How does a protein take hold of a surface crowded with carboxylates? Aspartate and glutamate are comfortable in water, and a binder that covers them has to repay the cost of stripping that water away. This was the problem posed by our target, a GST N-terminal domain-containing protein, at a largely helical site where acidic side chains lay among a few uncharged ones.

Here is the target: MLELYQAEDCPHSATVRETLTELGVSYVIHNPRRPGSDGEVLNEWAHEAMTDLGGKDAIPFLVDTDRQEQRYESDEIVDYLEEYYG

And here is the nanobody we began with: QVQLVESGGGLVQAGGSLRLSCAASGLTRSLKAMAWFRRAPGKEREFVAAIRRITGITYYADSVKGRFTISRDHAKNTVSLQMNSLRPEDTAVYYCAATERFRSSTRGIPDKYTYWGQGTRVTVSA

Predicted complex (target, then binder):
Amino acid sequence: MLELYQAEDCPHSATVRETLTELGVSYVIHNPRRPGSDGEVLNEWAHEAMTDLGGKDAIPFLVDTDRQEQRYESDEIVDYLEEYYG
Amino acid sequence: QVQLVESGGGLVQAGGSLRLSCAASGLTRSLKAMAWFRRAPGKEREFVAAIRRITGITYYADSVKGRFTISRDHAKNTVSLQMNSLRPEDTAVYYCAATERFRSSTRGIPDKYTYWGQGTRVTVSA
């Protein structure tokens, strides 16, 4: 299962969503916060889950439970998705 | 296994435009990205632009951003470089390159590209 912690108004998140679209893979969206250092927390449970699991307060963040992998940074996420799902 | 052939080079005045093409043949479905590099006389190859084959995500060197556009065809076998607002410092031999394994962080490293074309010469006169 692919899970993406993201925001609709985050350009880096949009790059990851476009990659997932082109690859035709299913995923779950989590909306923990808005982008930026002062971004509003929108969902406290999703925000805590992201920071506890990944260790950073940043979006986008990808979790792949089937492969037991996780990635911060949109460039790293795109590299990962194309390698394993492309 | 993959062959790359560039075309479209030539002589153009500063401020002008030129469109380069790179046709890939052979086992092209194994490719993850295609790129353009250039080599000016007496200099090393420098990265110009890259495009991911499947997703179409593009990358540009700062020196060409806003002036050059990399694109691909429907079959993803031909990559083009539209070069606008050309300057004398754009004068170089332009090489098409391709790789079966692409990372955005090493996009500008020639050794990461497995396949190379023979190059097409672009000369921009003052």

Every structure and every change in binding that I describe came from computation, and none was measured. Residues are numbered sequentially along each chain, without an antibody numbering scheme. A script made each variant by introducing a mutation into the best design so far, which I will call the incumbent. The starting design could not be placed reliably on the target, so we set out with no contacts to read.

## Variant 1: Arg101Asn

Arg101Asn, in the nanobody's CDR3 loop, ranked about the same as the starting design, which remained the incumbent. A long, positive side chain became a short, neutral amide. Neither version had a dependable binding geometry, so we could infer only that this charge mattered little in this background.

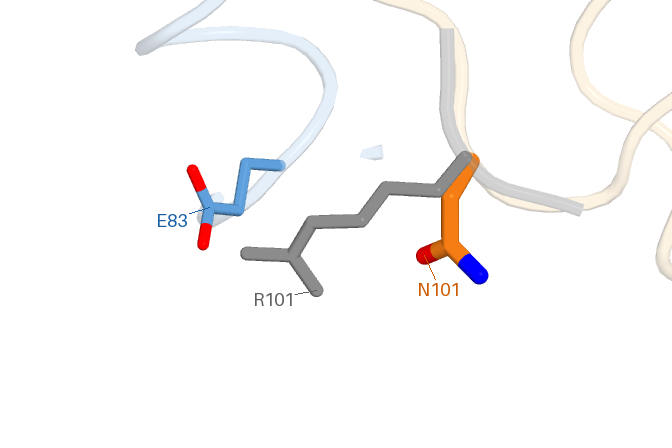
Arg101Asn near target Glu83, with the old side chain in gray, the new one in orange and the target in blue. Dashes in these pictures mark polar contacts in a single prediction; the text follows the consensus of the predictions, so the two can differ.

## Variant 2: Arg52His

Arg52His, in CDR2, was computed to be unfavorable and was dropped. Histidine is shorter than arginine and mostly uncharged at neutral pH. Losing reach or charge could plausibly hurt against an acidic target, but there were no trustworthy contacts to confirm it.

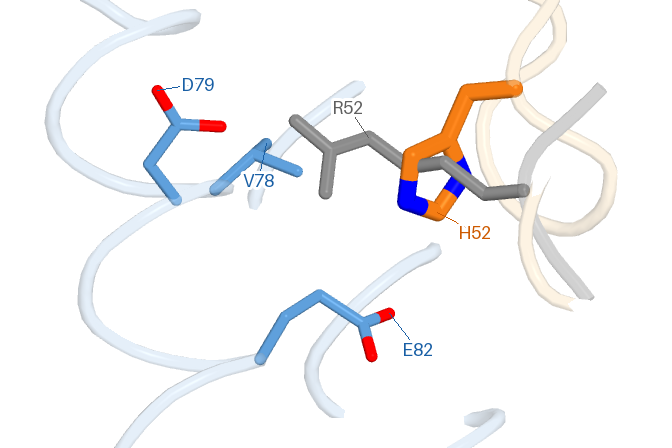
Arg52His, shown with target Val78, Asp79 and Glu82.

## Variant 3: Ile57Val

With Ile57Val, also in CDR2, predicted affinity was essentially unchanged, and the incumbent stayed. Valine is one carbon smaller but still branched and nonpolar, which may be why it was tolerated. The nanobody's placement remained uncertain.

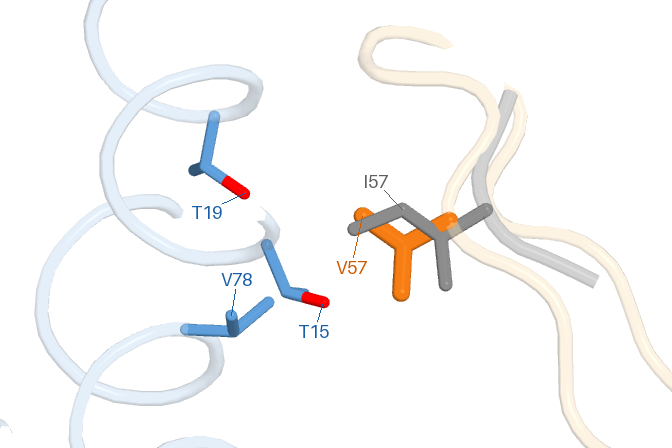
Ile57Val, shown with target Thr15, Thr19 and Val78.

## Variant 4: Arg52Ile

Arg52Ile decreased predicted affinity and was set aside. Again the model offered no reliable contacts. Still, an aromatic ring and an aliphatic branch had now both fallen short at this CDR2 position, suggesting that something particular to arginine was useful.

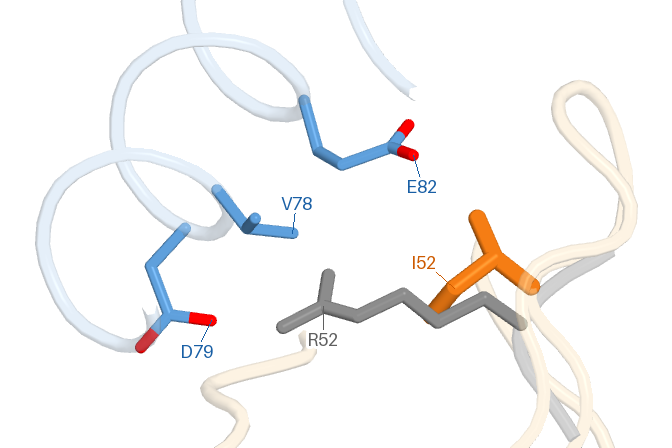
Arg52Ile beside Val78, Asp79 and Glu82 of the target.

## Variant 5: Ser104Gly

Ser104Gly, in CDR3, ranked worse than the incumbent, so serine stayed. Glycine removes the side chain and frees the backbone, which can make a loop more costly to order on binding. Without a settled complex, that explanation was only a possibility.

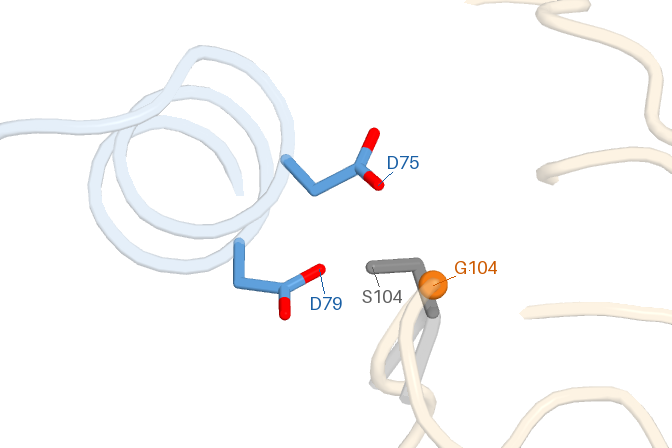
Ser104Gly, shown with target Asp75 and Asp79.

## Variant 6: Gly108Ser

Further along CDR3, Gly108Ser was computed to be roughly neutral and was not kept. The loop apparently accepted a small polar side chain without profiting from it, and its position on the target was still unresolved.

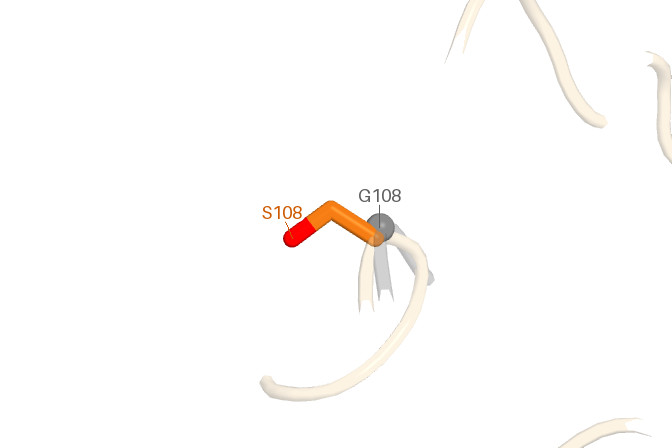
Gly108Ser, with no target residue close enough to be drawn.

## Variant 7: Arg101Lys

Arg101Lys left predicted affinity about where it was, and the incumbent stood. This mutation preserved the positive charge in CDR3 while exchanging a guanidinium group for an amine. No clear binding arrangement emerged with either.

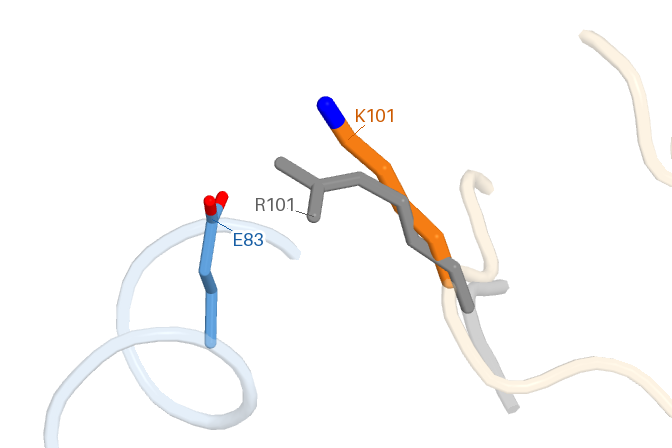
Arg101Lys beside target Glu83.

## Variant 8: Arg101Ser

Arg101Ser ranked roughly level with the incumbent and was not adopted. Here both the charge and most of the side chain were gone. The complex stayed ill defined, but length seemed to matter as little as charge at this position.

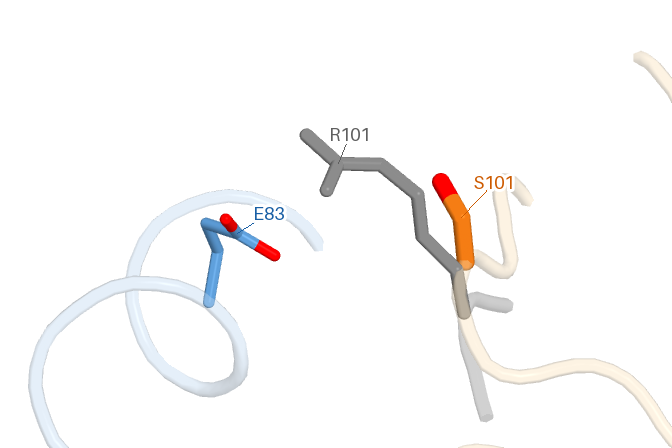
Arg101Ser, shown with Glu83 of the target.

## Variant 9: Lys32Ile

In CDR1, Lys32Ile was computed to be unfavorable, and lysine was retained. A flexible cation became a branched hydrocarbon, perhaps weakening the general attraction to an acidic surface or disturbing the loop. No dependable contacts were available to separate those ideas.

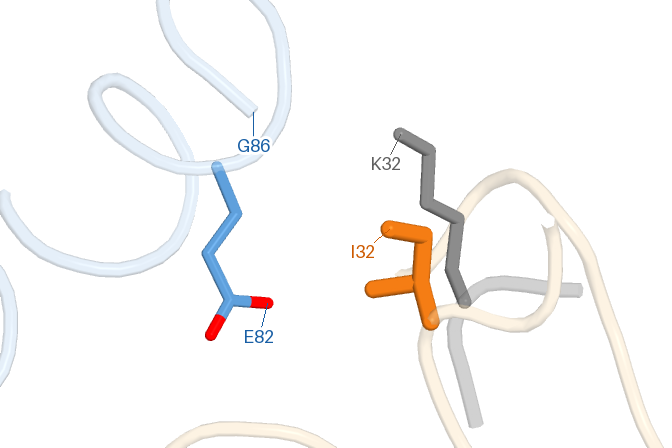
Lys32Ile, shown with target Glu82 and Gly86.

## Variant 10: Arg101Glu

Arg101Glu made no appreciable difference to predicted affinity, leaving the starting design in place. Notice that this was a full charge reversal. While the nanobody lacked a defined seat on the target, its position 101 appeared indifferent to positive, neutral and negative side chains alike.

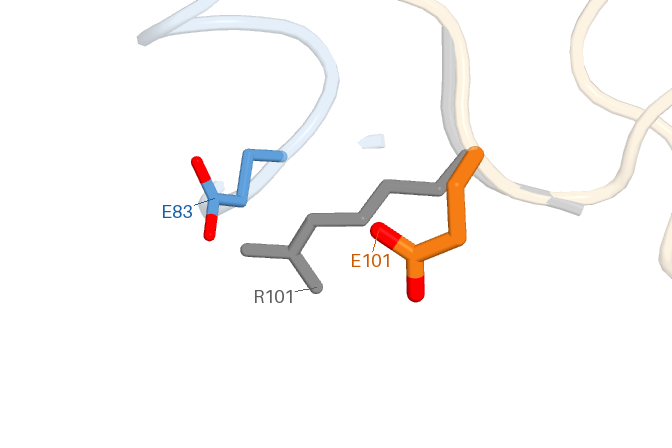
Arg101Glu beside target Glu83.

## Variant 11: Ser104Tyr

Ser104Tyr ranked better and became the incumbent. With serine, the nanobody's placement had been uncertain; with tyrosine, we had an interface to read. The new CDR3 residue rested against target Asp75, and a backbone hydrogen bond linked it to target Asp79.

A tyrosine ring offers a broad, rigid face to lay against a helix. Since a backbone bond needs no particular side chain, I would infer that the ring's packing helped hold the loop where that bond could form. That would also fit the poorer showing of glycine.

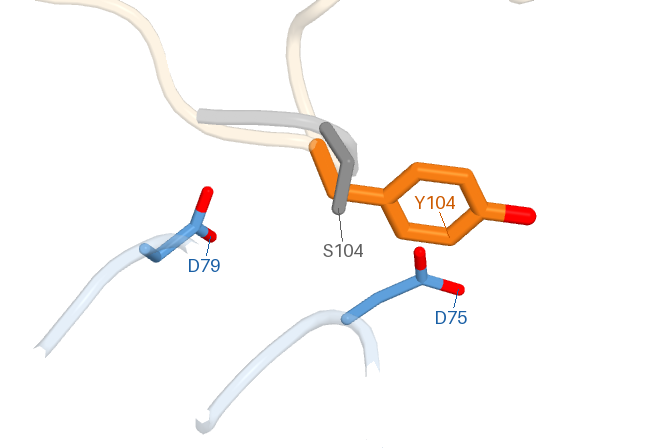
Ser104Tyr, shown with target Asp75 and Asp79.

## Variant 12: Ser105Lys

Predicted affinity increased with Ser105Lys, which was carried forward alongside Tyr104. The serine at this CDR3 position had made no consistent contact with the target, whereas lysine formed a salt bridge with target Glu76. Its length and positive tip probably let it engage a carboxylate beyond serine's reach.

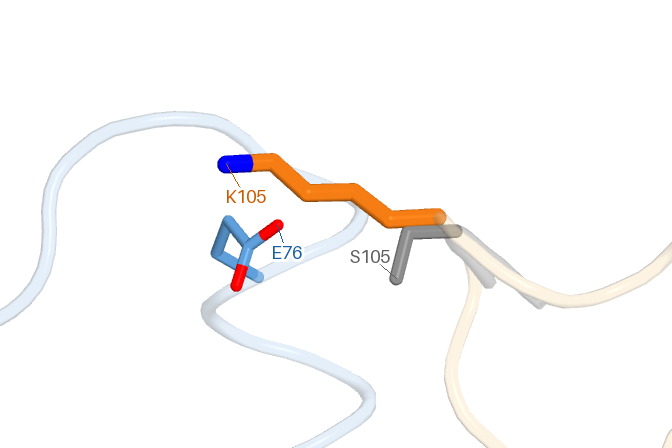
Ser105Lys beside target Glu76.

## Variant 13: Ile57Thr

Ile57Thr ranked far worse and was discarded. In the incumbent, this CDR2 isoleucine nestled against target Thr15 and Val78; after the mutation, the model could no longer place the nanobody with confidence.

Threonine has nearly the shape of valine, with a hydroxyl in place of a methyl. Valine had been tolerated, although in the starting background, so the likely trouble was putting a polar group against a nonpolar patch.

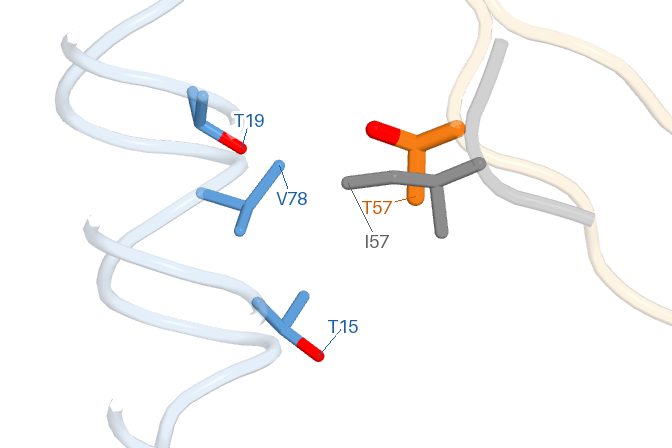
Ile57Thr, shown with target Thr15, Thr19 and Val78.

## Variant 14: Tyr104Asn

Tyr104Asn was computed to be strongly unfavorable, and the incumbent held. Tyrosine had supplied packing against target Asp75 and the backbone hydrogen bond to target Asp79, while asparagine gave no reliable complex. A small amide apparently could not stand in for the ring, despite its own capacity for hydrogen bonding.

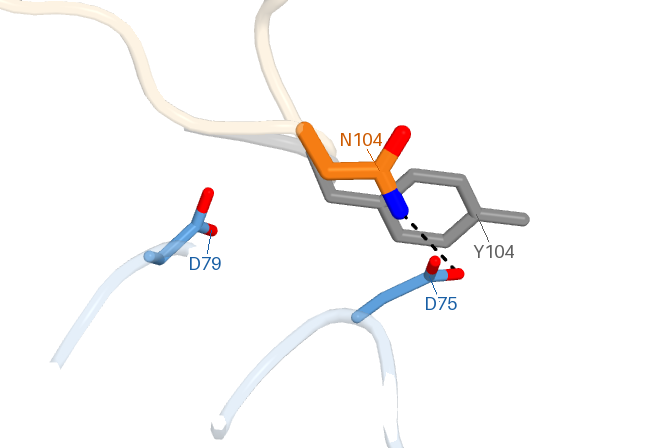
Tyr104Asn beside Asp75 and Asp79 of the target.

## Variant 15: Thr55Ala

Thr55Ala, in CDR2, increased predicted affinity greatly and gave us a new incumbent. Threonine had touched target Thr19 and Glu82, with a hydrogen bond to the latter. Alanine gave up that bond and sat against target Glu18 and Thr19. Meanwhile, binder Ile54 gained contact with target Glu82, and binder Tyr59 with target Asp75.

Why would surrendering a hydrogen bond help? An exposed bond to a carboxylate competes with water and may be worth little. The smaller side chain plausibly let CDR2 settle more snugly, so that its neighbors more than repaid the loss.

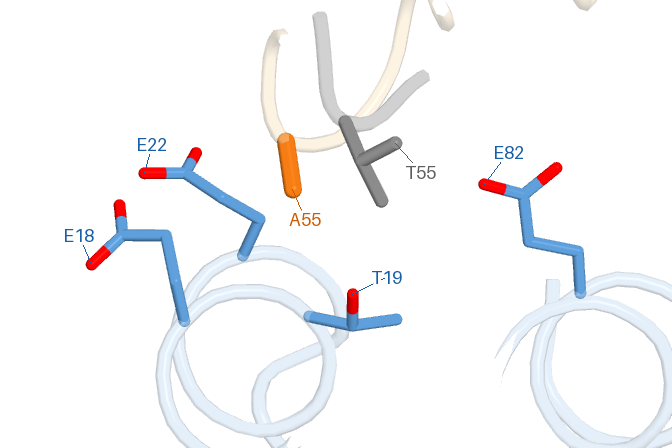
Thr55Ala, shown with target Glu18, Thr19, Glu22 and Glu82.

## Variant 16: Tyr104Ser

Tyr104Ser, a return to the original residue, ranked far worse and was rejected. In place of tyrosine's contacts with target Asp75 and Asp79, we again had an unresolved complex. Even with Lys105 and Ala55 present, the modelled interface seemed to depend on that ring.

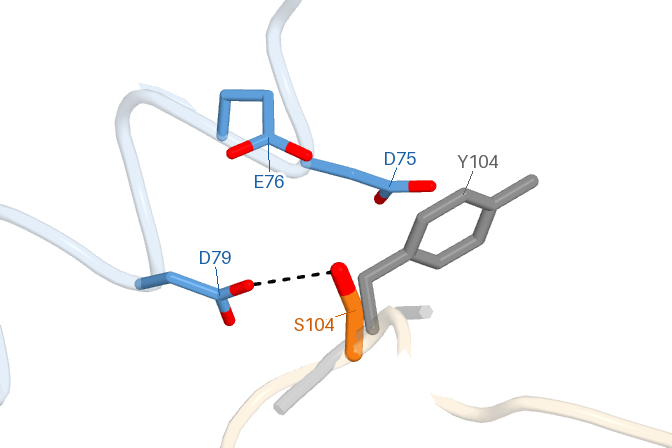
Tyr104Ser, shown with target Asp75, Glu76 and Asp79.

## Variant 17: Ala55Tyr

Predicted affinity decreased sharply with Ala55Tyr, so alanine stayed. Tyrosine kept the contact with target Glu18, lost the one with Thr19 and added a backbone hydrogen bond to Glu22, while binder Ile54 picked up target Thr19.

Those contacts alone did not explain so large a loss. Since alanine outranked both threonine and tyrosine, my inference is that extra bulk here kept the loop from its best fit.

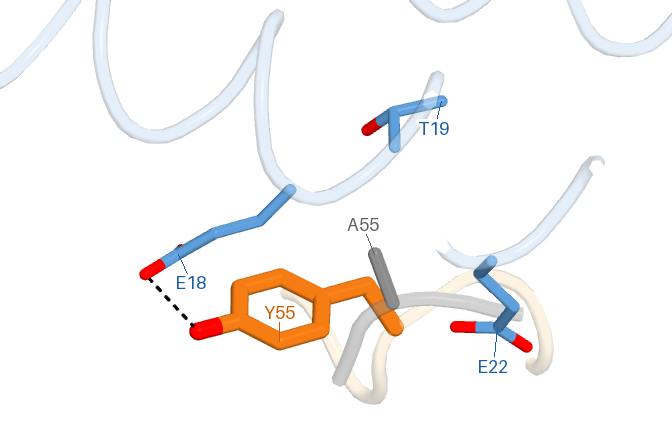
Ala55Tyr beside target Glu18, Thr19 and Glu22.

## Variant 18: Arg52Tyr

Arg52Tyr was computed to be highly unfavorable and was not kept. In the incumbent, this CDR2 arginine lay against target Val78 and formed salt bridges with target Asp79 and Glu82. With tyrosine, no trustworthy placement remained.

Arginine can lay its hydrocarbon stem along a nonpolar residue while spreading its charge between carboxylates. Histidine, isoleucine and tyrosine all lack that combination, which probably explains why each ranked below it.

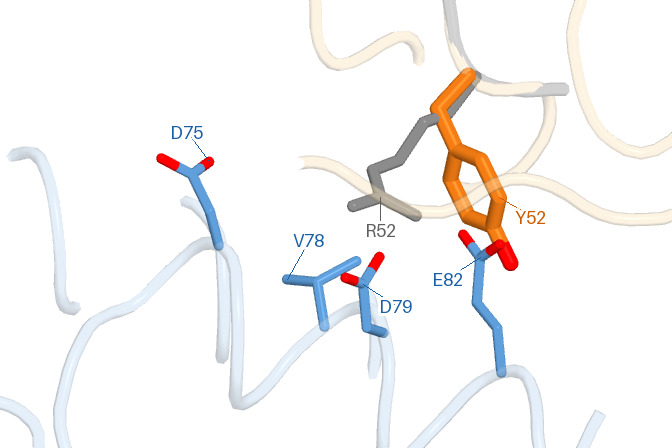
Arg52Tyr laid onto the earlier design's pose, with target Asp75, Val78, Asp79 and Glu82.

## The resulting design

The best design carried Ser104Tyr, Ser105Lys and Thr55Ala, and it ranked far better than the start. Its interface was predicted with moderate confidence, so individual contacts deserve some caution.

Here is its sequence: QVQLVESGGGLVQAGGSLRLSCAASGLTRSLKAMAWFRRAPGKEREFVAAIRRIAGITYYADSVKGRFTISRDHAKNTVSLQMNSLRPEDTAVYYCAATERFRYKTRGIPDKYTYWGQGTRVTVSA

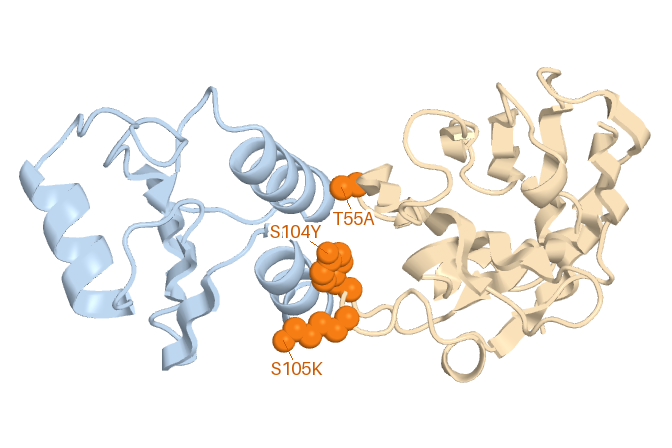
The whole final complex, with the target in pale blue, the binder in pale orange and the side chains that differ from the start as orange spheres.

So what did this target want? The predictions favored long, positive side chains placed where they could meet its acids. The clearest case was binder Arg52, reaching target Asp79 and Glu82. Binder Lys105 was also favored, although its salt bridge to target Glu76 was not among the final model's contacts, and Lys32 was preferred to isoleucine with no contact to explain why. Binder Arg101 and Arg103 both paired with target Glu83, and Arg103 also leaned on target Asp79. I would give those less weight, because position 103 was never varied and position 101 accepted every replacement tried in the starting background.

The predictions also favored a close fit around those charges. On the binder, that meant tyrosine at 104 against target Asp75, with its backbone bond to Asp79; a nonpolar branch at 57 against target Thr15 and Val78; and a small alanine at 55 against target Glu18 and Thr19. Binder Ile54, touching target Glu22, Leu23 and Glu82, and binder Tyr59, packed against and hydrogen bonded to target Asp75, completed the modelled surface, though neither was mutated.

What the predictions advised against was taking arginine from binder position 52, shrinking 104, making 57 polar, or putting a larger residue at 55, even one that brought a hydrogen bond with it.